The target was the curli assembly protein CsgC from Alcaligenaceae.

Target sequence: MNANVNLQVWLETVPDTHPSVVVPYVRSETDGVIQYQLKVSKRGFSGVSNLGQSGDVRVQAGQPAALSRFSLNIGKNDECTIELVLFNSQHPADTYHFDCPR

Starting binder, a 70-residue minibinder: MDDLEERLRDAEFDGYQDPGGNVRLYLRYEGRPYLLEEWNEPIDPDRPSFNEEEQQEKARRLFAERYLNQ

Modelled complex:
């Protein structure tokens, strides 16, 4: 995948948190600042929730950097997705999609 | 009847935080967005910045208090 040449993106959950705390990470091959737009879309028994967050993160080559932390309460029948857009002035936006961790 | 949960069943919660840390909570009710709360909270990757369940419950309560007086 061409998107992984310069960036690796993944989610982790913090152990023993209820509701789950989710942390998106990025790892870059180069030092710099990466801008991001995060969107969480959840639909379920308690209704529809959309969360959005924009910011930037300073990265050091080869070092994972956390973008943010947020809590999600996801029921077994809920639909929940995370979209993460990463970009900077030298690279077009890369979009990553995840299912919400349970 | 407890009509609060029924009247808000189809409402949609929207929460946004911009790069400067400004947070805005909306509830979309009957197709219209209502701004319920706005504050500044810097993004800190070492601490949770959003708690979806708490913020949705708060937004529903604030909306009911301010707009559902009937």
């Amino acid at each position: 995948m061409n998107a992984n040449v310069n960036l690796q993106v993944w989610l982790e959950t913090v152990p023993d948190t209820h509701p789950s705390v989710v942390v998106p990470y990025v790892r870059s091959e180069t030092d710099g600042v990466i801008q991001y737009q995060l969107k969480v879309s959840k639909r379920g028994f308690s209704g529809v929730s959309n969360l959005g967050q924009s910011g930037d993160v300073r990265v050091q080559a080869g070092q994972p950097a956390a973008l943010s932390r947020f809590s999600l309460n996801i029921g077994k029948n809920d639909e929940c997705t995370i979209e993460l857009v990463l970009f900077n002035s030298q690279h077009p936006a890369d979009t990553y999609h995840f299912d919400c961790p349970r | 009847m407890d009509d609060l949960e029924e009247r808000l069943r189809d409402a949609e919660f929207d929460g946004y935080q911009d790069p400067g840390g400004n947070v805005r909570l909306y509830l979309r009710y009957e197709g219209r967005p209502y701004l319920l709360e706005e504050w500044n909270e810097p993004i800190d990757p070492d601490r949770p910045s959003f708690n979806e369940e708490e913020q949705q419950e708060k937004a529903r309560r604030l909306f009911a208090e301010r707009y559902l007086n009937q």

The site centered on two target strands, Val48 to Gly55 and Phe70 to Leu72, with neighboring residues including Lys42, Arg69 and Asn73. The binder's first strand paired with the former through backbone hydrogen bonds, while a loop and the start of its second helix lay along the latter. Every structure and every effect on binding described here was a computed prediction, not a measurement. The starting design was the first incumbent, the best design so far, on which each candidate was built and against which it was judged.

The first candidate combined F13Y and G15N, and the predicted effect was negative. Both strand positions kept their backbone hydrogen bonds, but binder Tyr13 and Glu52 no longer packed against target Leu51. Poorer coverage of this leucine may have been the cost, though neither change was tested alone.

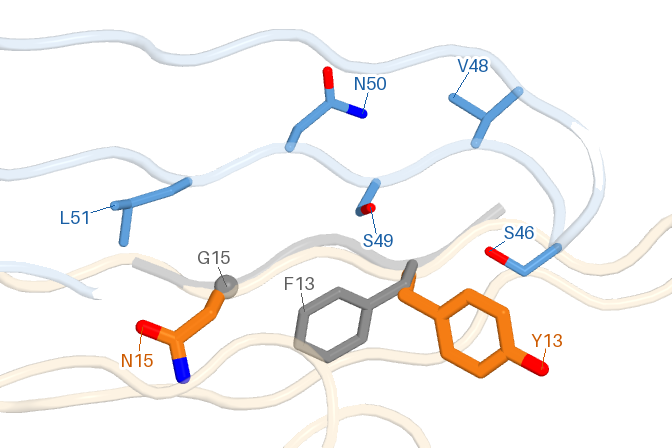
F13Y and G15N near target Val48 to Leu51, with old side chains gray, new ones orange and target residues blue. These views use one predicted model apiece and draw its polar contacts as dashes; the description keeps to bonds found in a majority of the models.

R60Y, in the second helix, had a neutral predicted effect. The arginine had only grazed target Ser46, and the tyrosine grazed Ser46 and Gly47, suggesting a peripheral position.

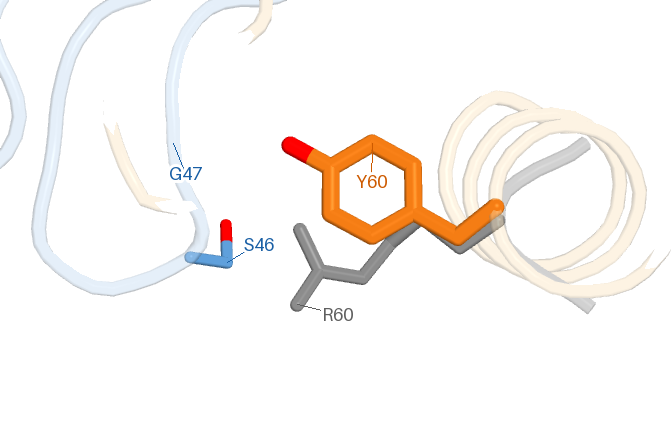
R60Y with target Ser46 and Gly47.

A11I with Q17K left predicted stability about the same. Binder position 11 stayed marginal to target Val48. In the strand, Lys17 kept the backbone bonds to target Gly52 and Ser54 but traded a hydrogen bond to Gln53 for packing, so that bond appeared dispensable.

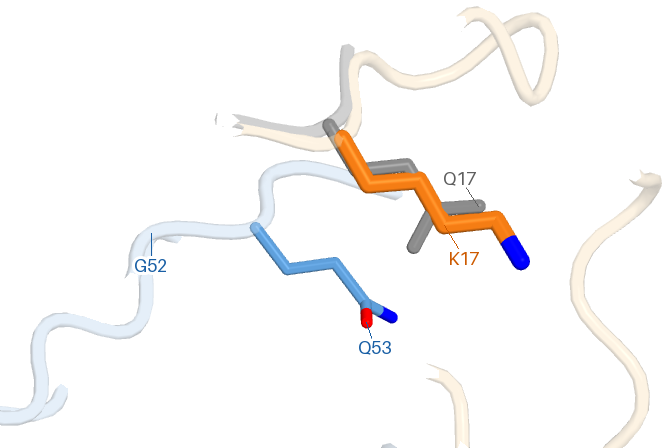
Q17K with target Gly52 and Gln53.

F50Y was predicted to destabilize the complex. This loop residue still packed on target Leu51 and bonded to the Ser71 backbone, so the contacts did not explain the loss. Possibly the added hydroxyl was poorly accommodated beside the leucine.

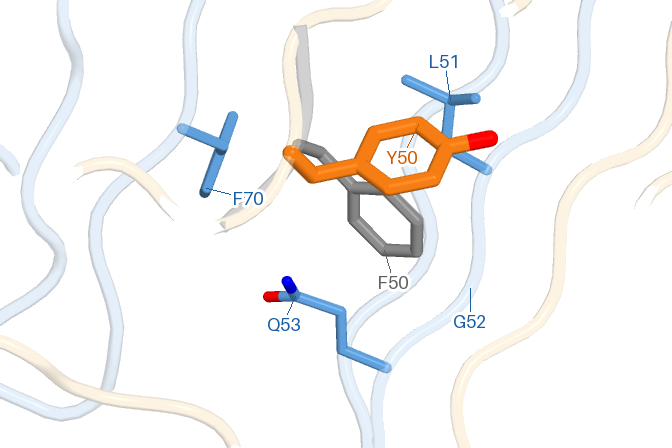
F50Y with target Leu51, Gly52, Gln53 and Phe70.

For Q17N, D46S and F50Y together, the predicted effect was negative. Binder Asn17 lost the hydrogen bond to target Gln53, and loop position 46 remained at the fringe of target Arg69. Binder Phe13 ceased packing on target Ser49 and Leu51. F50Y might have sufficed to explain the result.

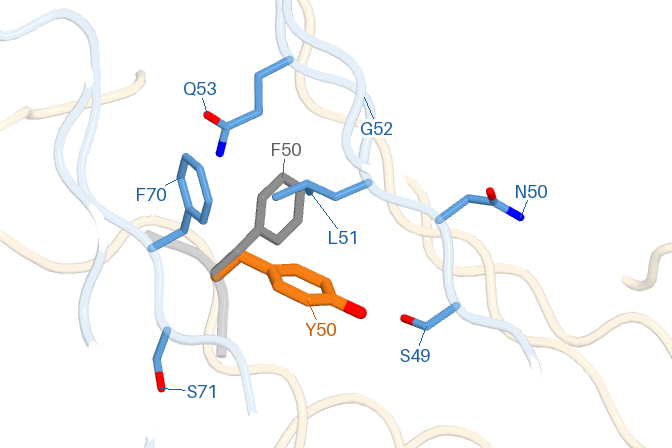
F50Y with target Ser49 to Gln53, Phe70 and Ser71.

Combining F13N, D18H and I43E was predicted to destabilize the complex greatly, and no reliable binding arrangement emerged. Binder Phe13 had rested on target Ser49 and Leu51, and Ile43 on Gln53, whereas Asp18 had hardly reached Ser54. Making two hydrophobic side chains polar was a plausible cause.

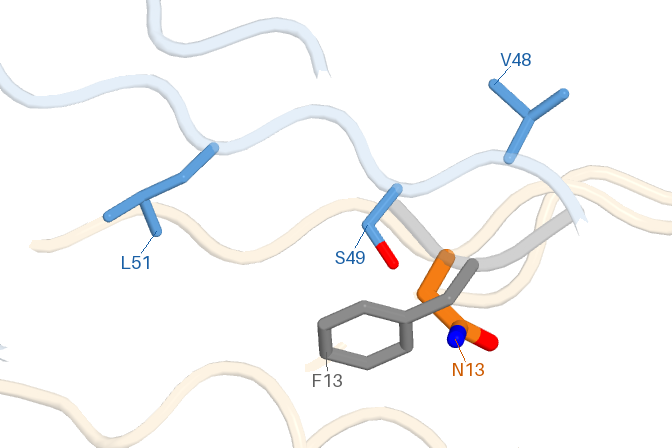
F13N with target Val48, Ser49 and Leu51.

D18N alone made little predicted difference. With or without its charge, this strand residue only brushed target Ser54. Binder Phe13 and Glu52 lost their packing on target Leu51 here too, so that loss was not always costly.

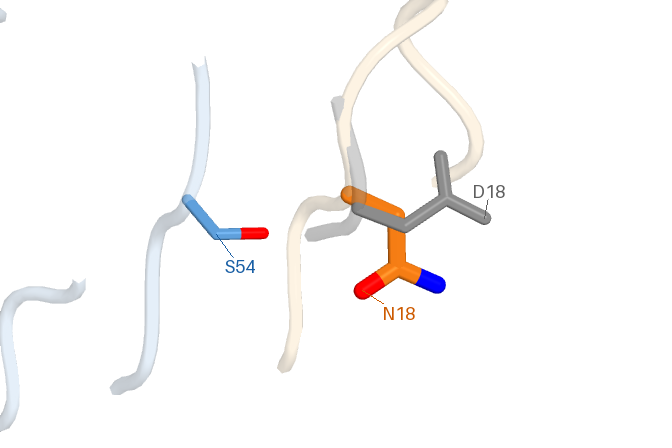
D18N with target Ser54.

E12F with E52D had a strongly negative predicted effect, leaving no dependable pose. Binder Glu12 had packed on target Val48. Glu52, in the second helix, had formed a salt bridge with target Lys42, hydrogen-bonded to Ser49 and packed on Leu51 and Leu72. Aspartate, one carbon shorter, may have fallen short of these partners, although E12F could also have contributed.

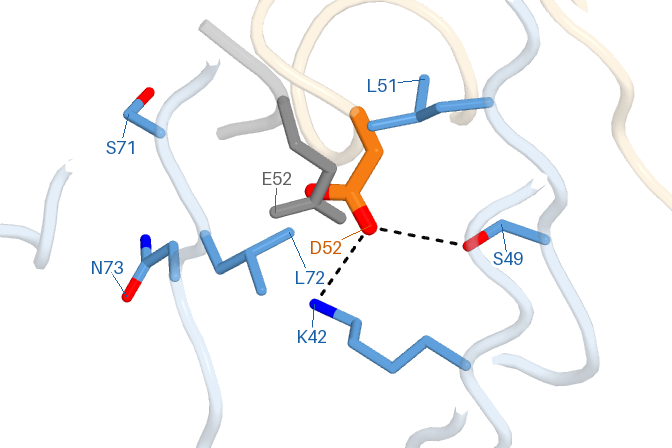
E52D with target Lys42, Ser49, Leu51 and Ser71 to Asn73.

On its own, E12L was predicted to destabilize the complex. Leucine still packed on target Val48, but binder Glu52 lost its packing on target Ser49, and Gln56 its hydrogen bond to that serine. A hydrophobic side chain beside the valine thus brought no benefit, and may have disturbed the fit nearby.

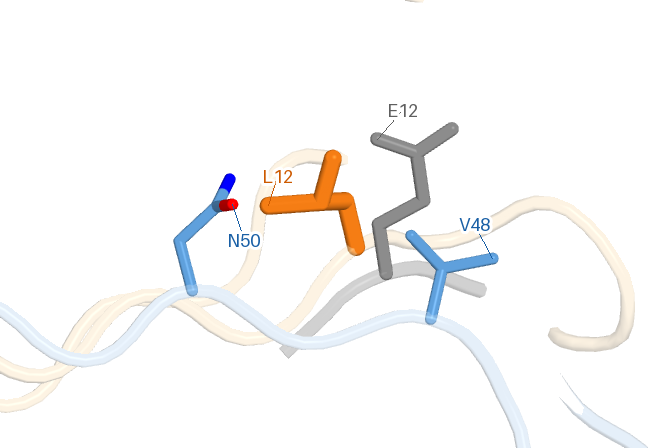
E12L with target Val48 and Asn50.

The predicted effect of R47K with E52P was negative. Loop position 47 stayed marginal to target Arg69. Proline, lacking both a carboxylate and a backbone NH, kept only the packing on target Leu51, losing the salt bridge and the bonds to Ser49 and Ser71. Binder Glu53 took over the bridge to target Lys42, apparently without fully compensating.

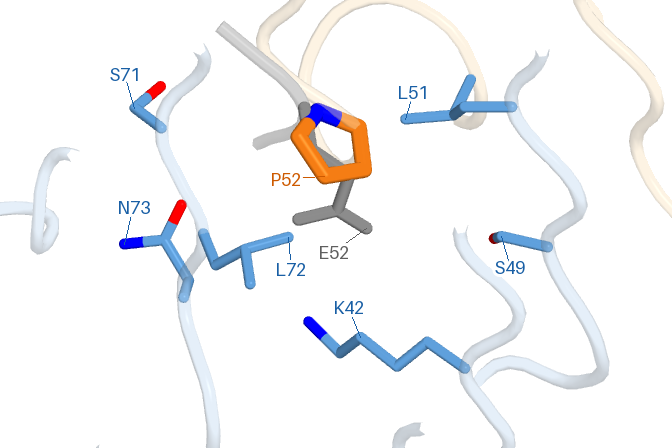
E52P with target Lys42, Ser49, Leu51 and Ser71 to Asn73.

E12R, Y16G and N51S together were predicted to destabilize the complex severely, and the binder could not be placed with confidence. The original side chains had packed on target Val48, Gly52 and Ser71, respectively. Glycine removed a ring and may have loosened the pairing strand, but the three contributions could not be separated.

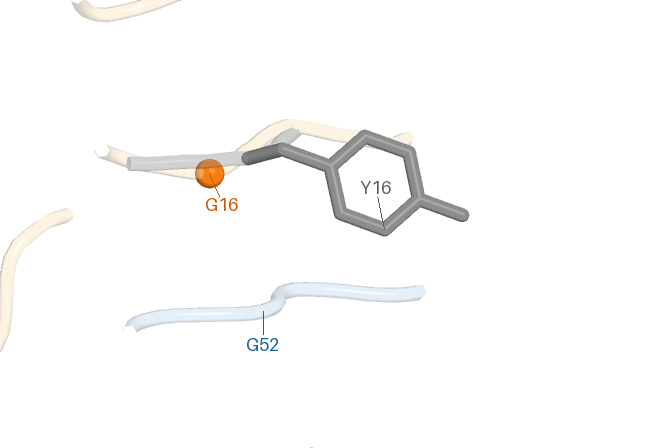
Y16G with target Gly52, the variant overlaid on the earlier design's pose.

S49Q was predicted to stabilize the complex, and this candidate became the incumbent. The loop residue kept its backbone bond to target Arg69 and gave up a hydrogen bond to Gln53. Its own contacts therefore did not explain the gain, although neighboring binder Phe50 now also packed on target Gly52, Gln53 and Phe70.

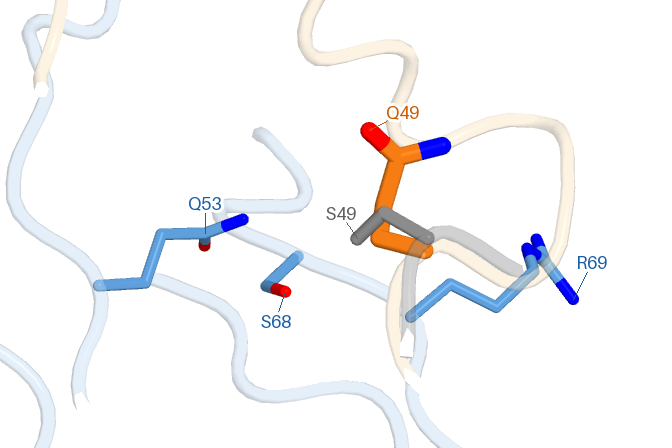
S49Q with target Gln53, Ser68 and Arg69.

For F13Y, D14A and F50Y, the predicted effect was strongly negative. Binder Tyr13 lost its packing on target Ser49 and Leu51, Ala14 could not hydrogen-bond to Asn50 as aspartate had, and Tyr50 packed only on Leu51. Both tyrosines had appeared in unfavorable candidates before, and these losses may have added up.

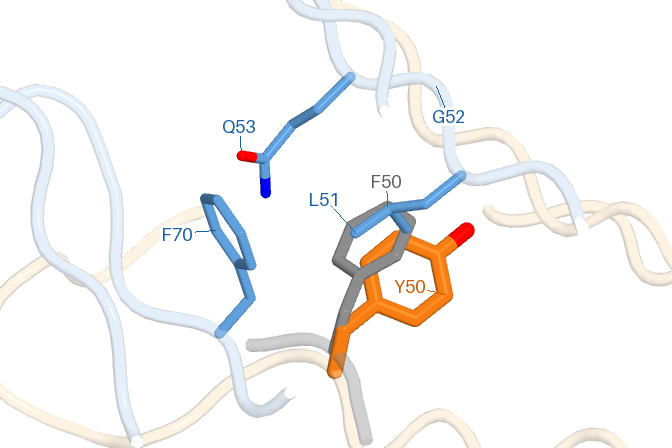
F50Y with target Leu51, Gly52, Gln53 and Phe70.

I43Y with F50L had a positive predicted effect, and both were carried forward. Loop residue Tyr43 made no lasting target contact, where isoleucine had touched target Gln53. Binder Leu50 kept the packing on target Leu51 and Gln53 and the backbone bond to Ser71, while binder Pro48 gained contact with target Val21 and Phe70. The smaller nonpolar side chain may have let the loop settle, though neither change was isolated.

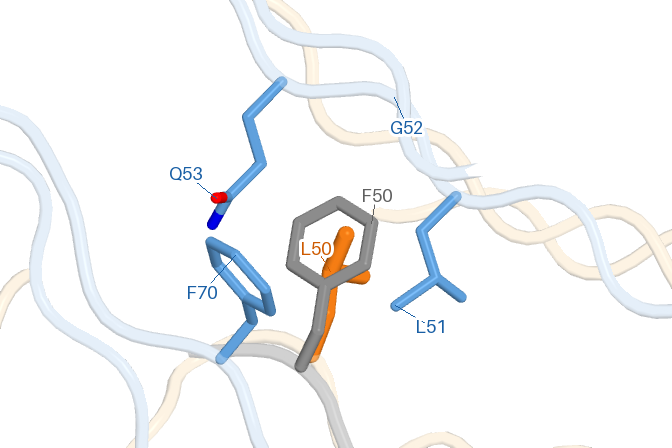
F50L with target Leu51, Gly52, Gln53 and Phe70.

G15A, N51D and Q56K were jointly predicted to stabilize the complex, giving a new incumbent. Binder Ala15 preserved the backbone bonds to target Asn50 and Gly52, and loop residue Asp51 turned packing on target Ser71 into a hydrogen bond. In the helix, Lys56 lost the bond to target Ser49 and sat near the like-charged Lys42. A less flexible strand or the new bond may have outweighed that repulsion.

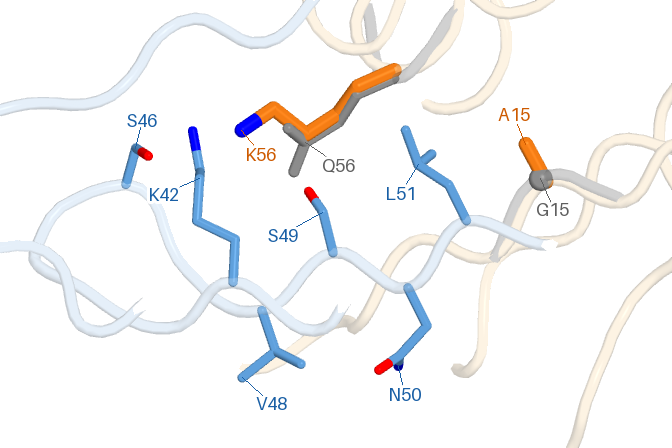
G15A and Q56K with target Lys42, Ser46 and Val48 to Leu51.

With D14T, P19G and K58R, predicted stability was essentially unchanged. Binder Thr14 packed on target Asn50 instead of hydrogen-bonding to it, while Gly19 exchanged packing on target Ser54 and Gly55 for a backbone bond to Ser54. These trades may have balanced. Helix position 58 stayed clear of the target.

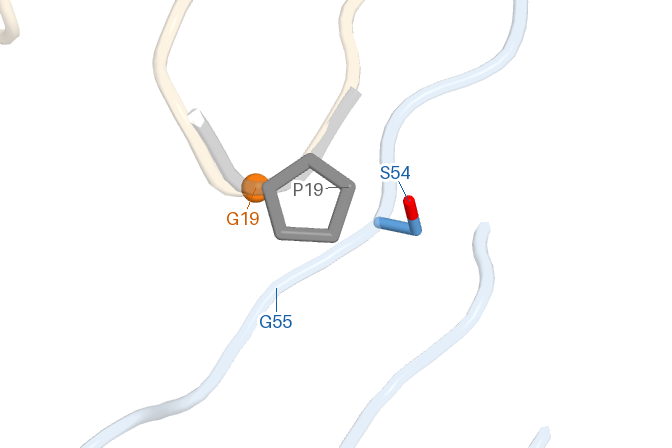
P19G with target Ser54 and Gly55.

Y16I, E38R and R47K together were predicted to destabilize the complex greatly. Binder Ile16 scarcely reached target Gly52, which the tyrosine had covered, and binder Asp51 lost its hydrogen bond to target Ser71. Position 38, in the third strand, made no stable target contact, and position 47 remained peripheral. Losing the ring was a plausible cause, as with Y16G, but the charge reversal could have affected the binder's own fold.

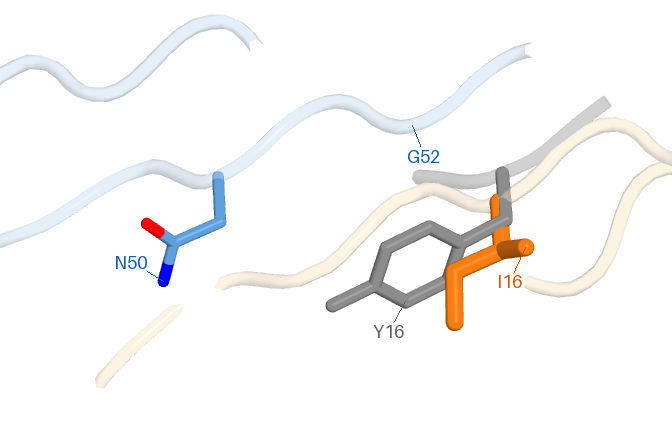
Y16I with target Asn50 and Gly52.

The best design overall carried G15A, I43Y, S49Q, F50L, N51D and Q56K. Its predicted binding was far better than that of the start, and its interface was modelled with confidence.

Final sequence: MDDLEERLRDAEFDAYQDPGGNVRLYLRYEGRPYLLEEWNEPYDPDRPQLDEEEQKEKARRLFAERYLNQ

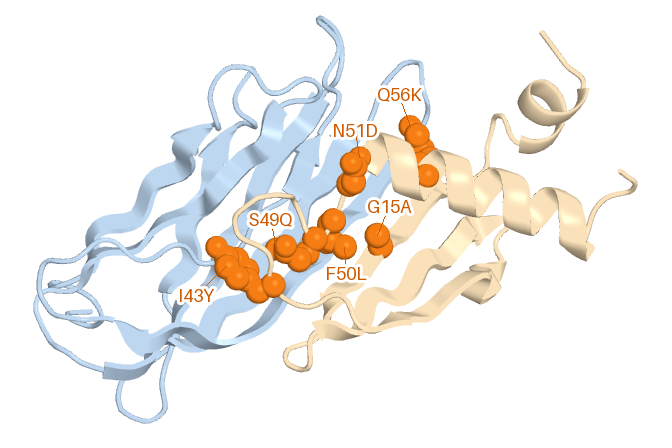
The final complex, with the target pale blue, the binder pale orange and side chains that differ from the start as orange spheres.

The predictions favored a binder that engaged two target strands through its backbone: positions 13, 15 and 17 paired with target Val48, Asn50, Gly52 and Ser54, and positions 49, 50 and 52 with target Arg69 and Ser71. Among binder side chains, they favored Glu12 beside target Val48, Phe13 over Ser49, the Tyr16 ring over Gly52, and a full-length Glu52 reaching Lys42 and Ser49. In the binder loop, they favored glutamine at 49 and a nonpolar residue at 50. Leu50, Ala15 and Asp51, the hydrogen-bond partner of target Ser71, were supported only in combination with other changes. Binder positions 11, 18, 58 and 60 tolerated the substitutions tried.

The clearest changes to avoid were tyrosine at binder position 50 and leucine at 12, each unfavorable alone. On the weaker evidence of combined changes, the predictions also disfavored a more polar residue at 13, loss of the ring at 16, and aspartate or proline at 52.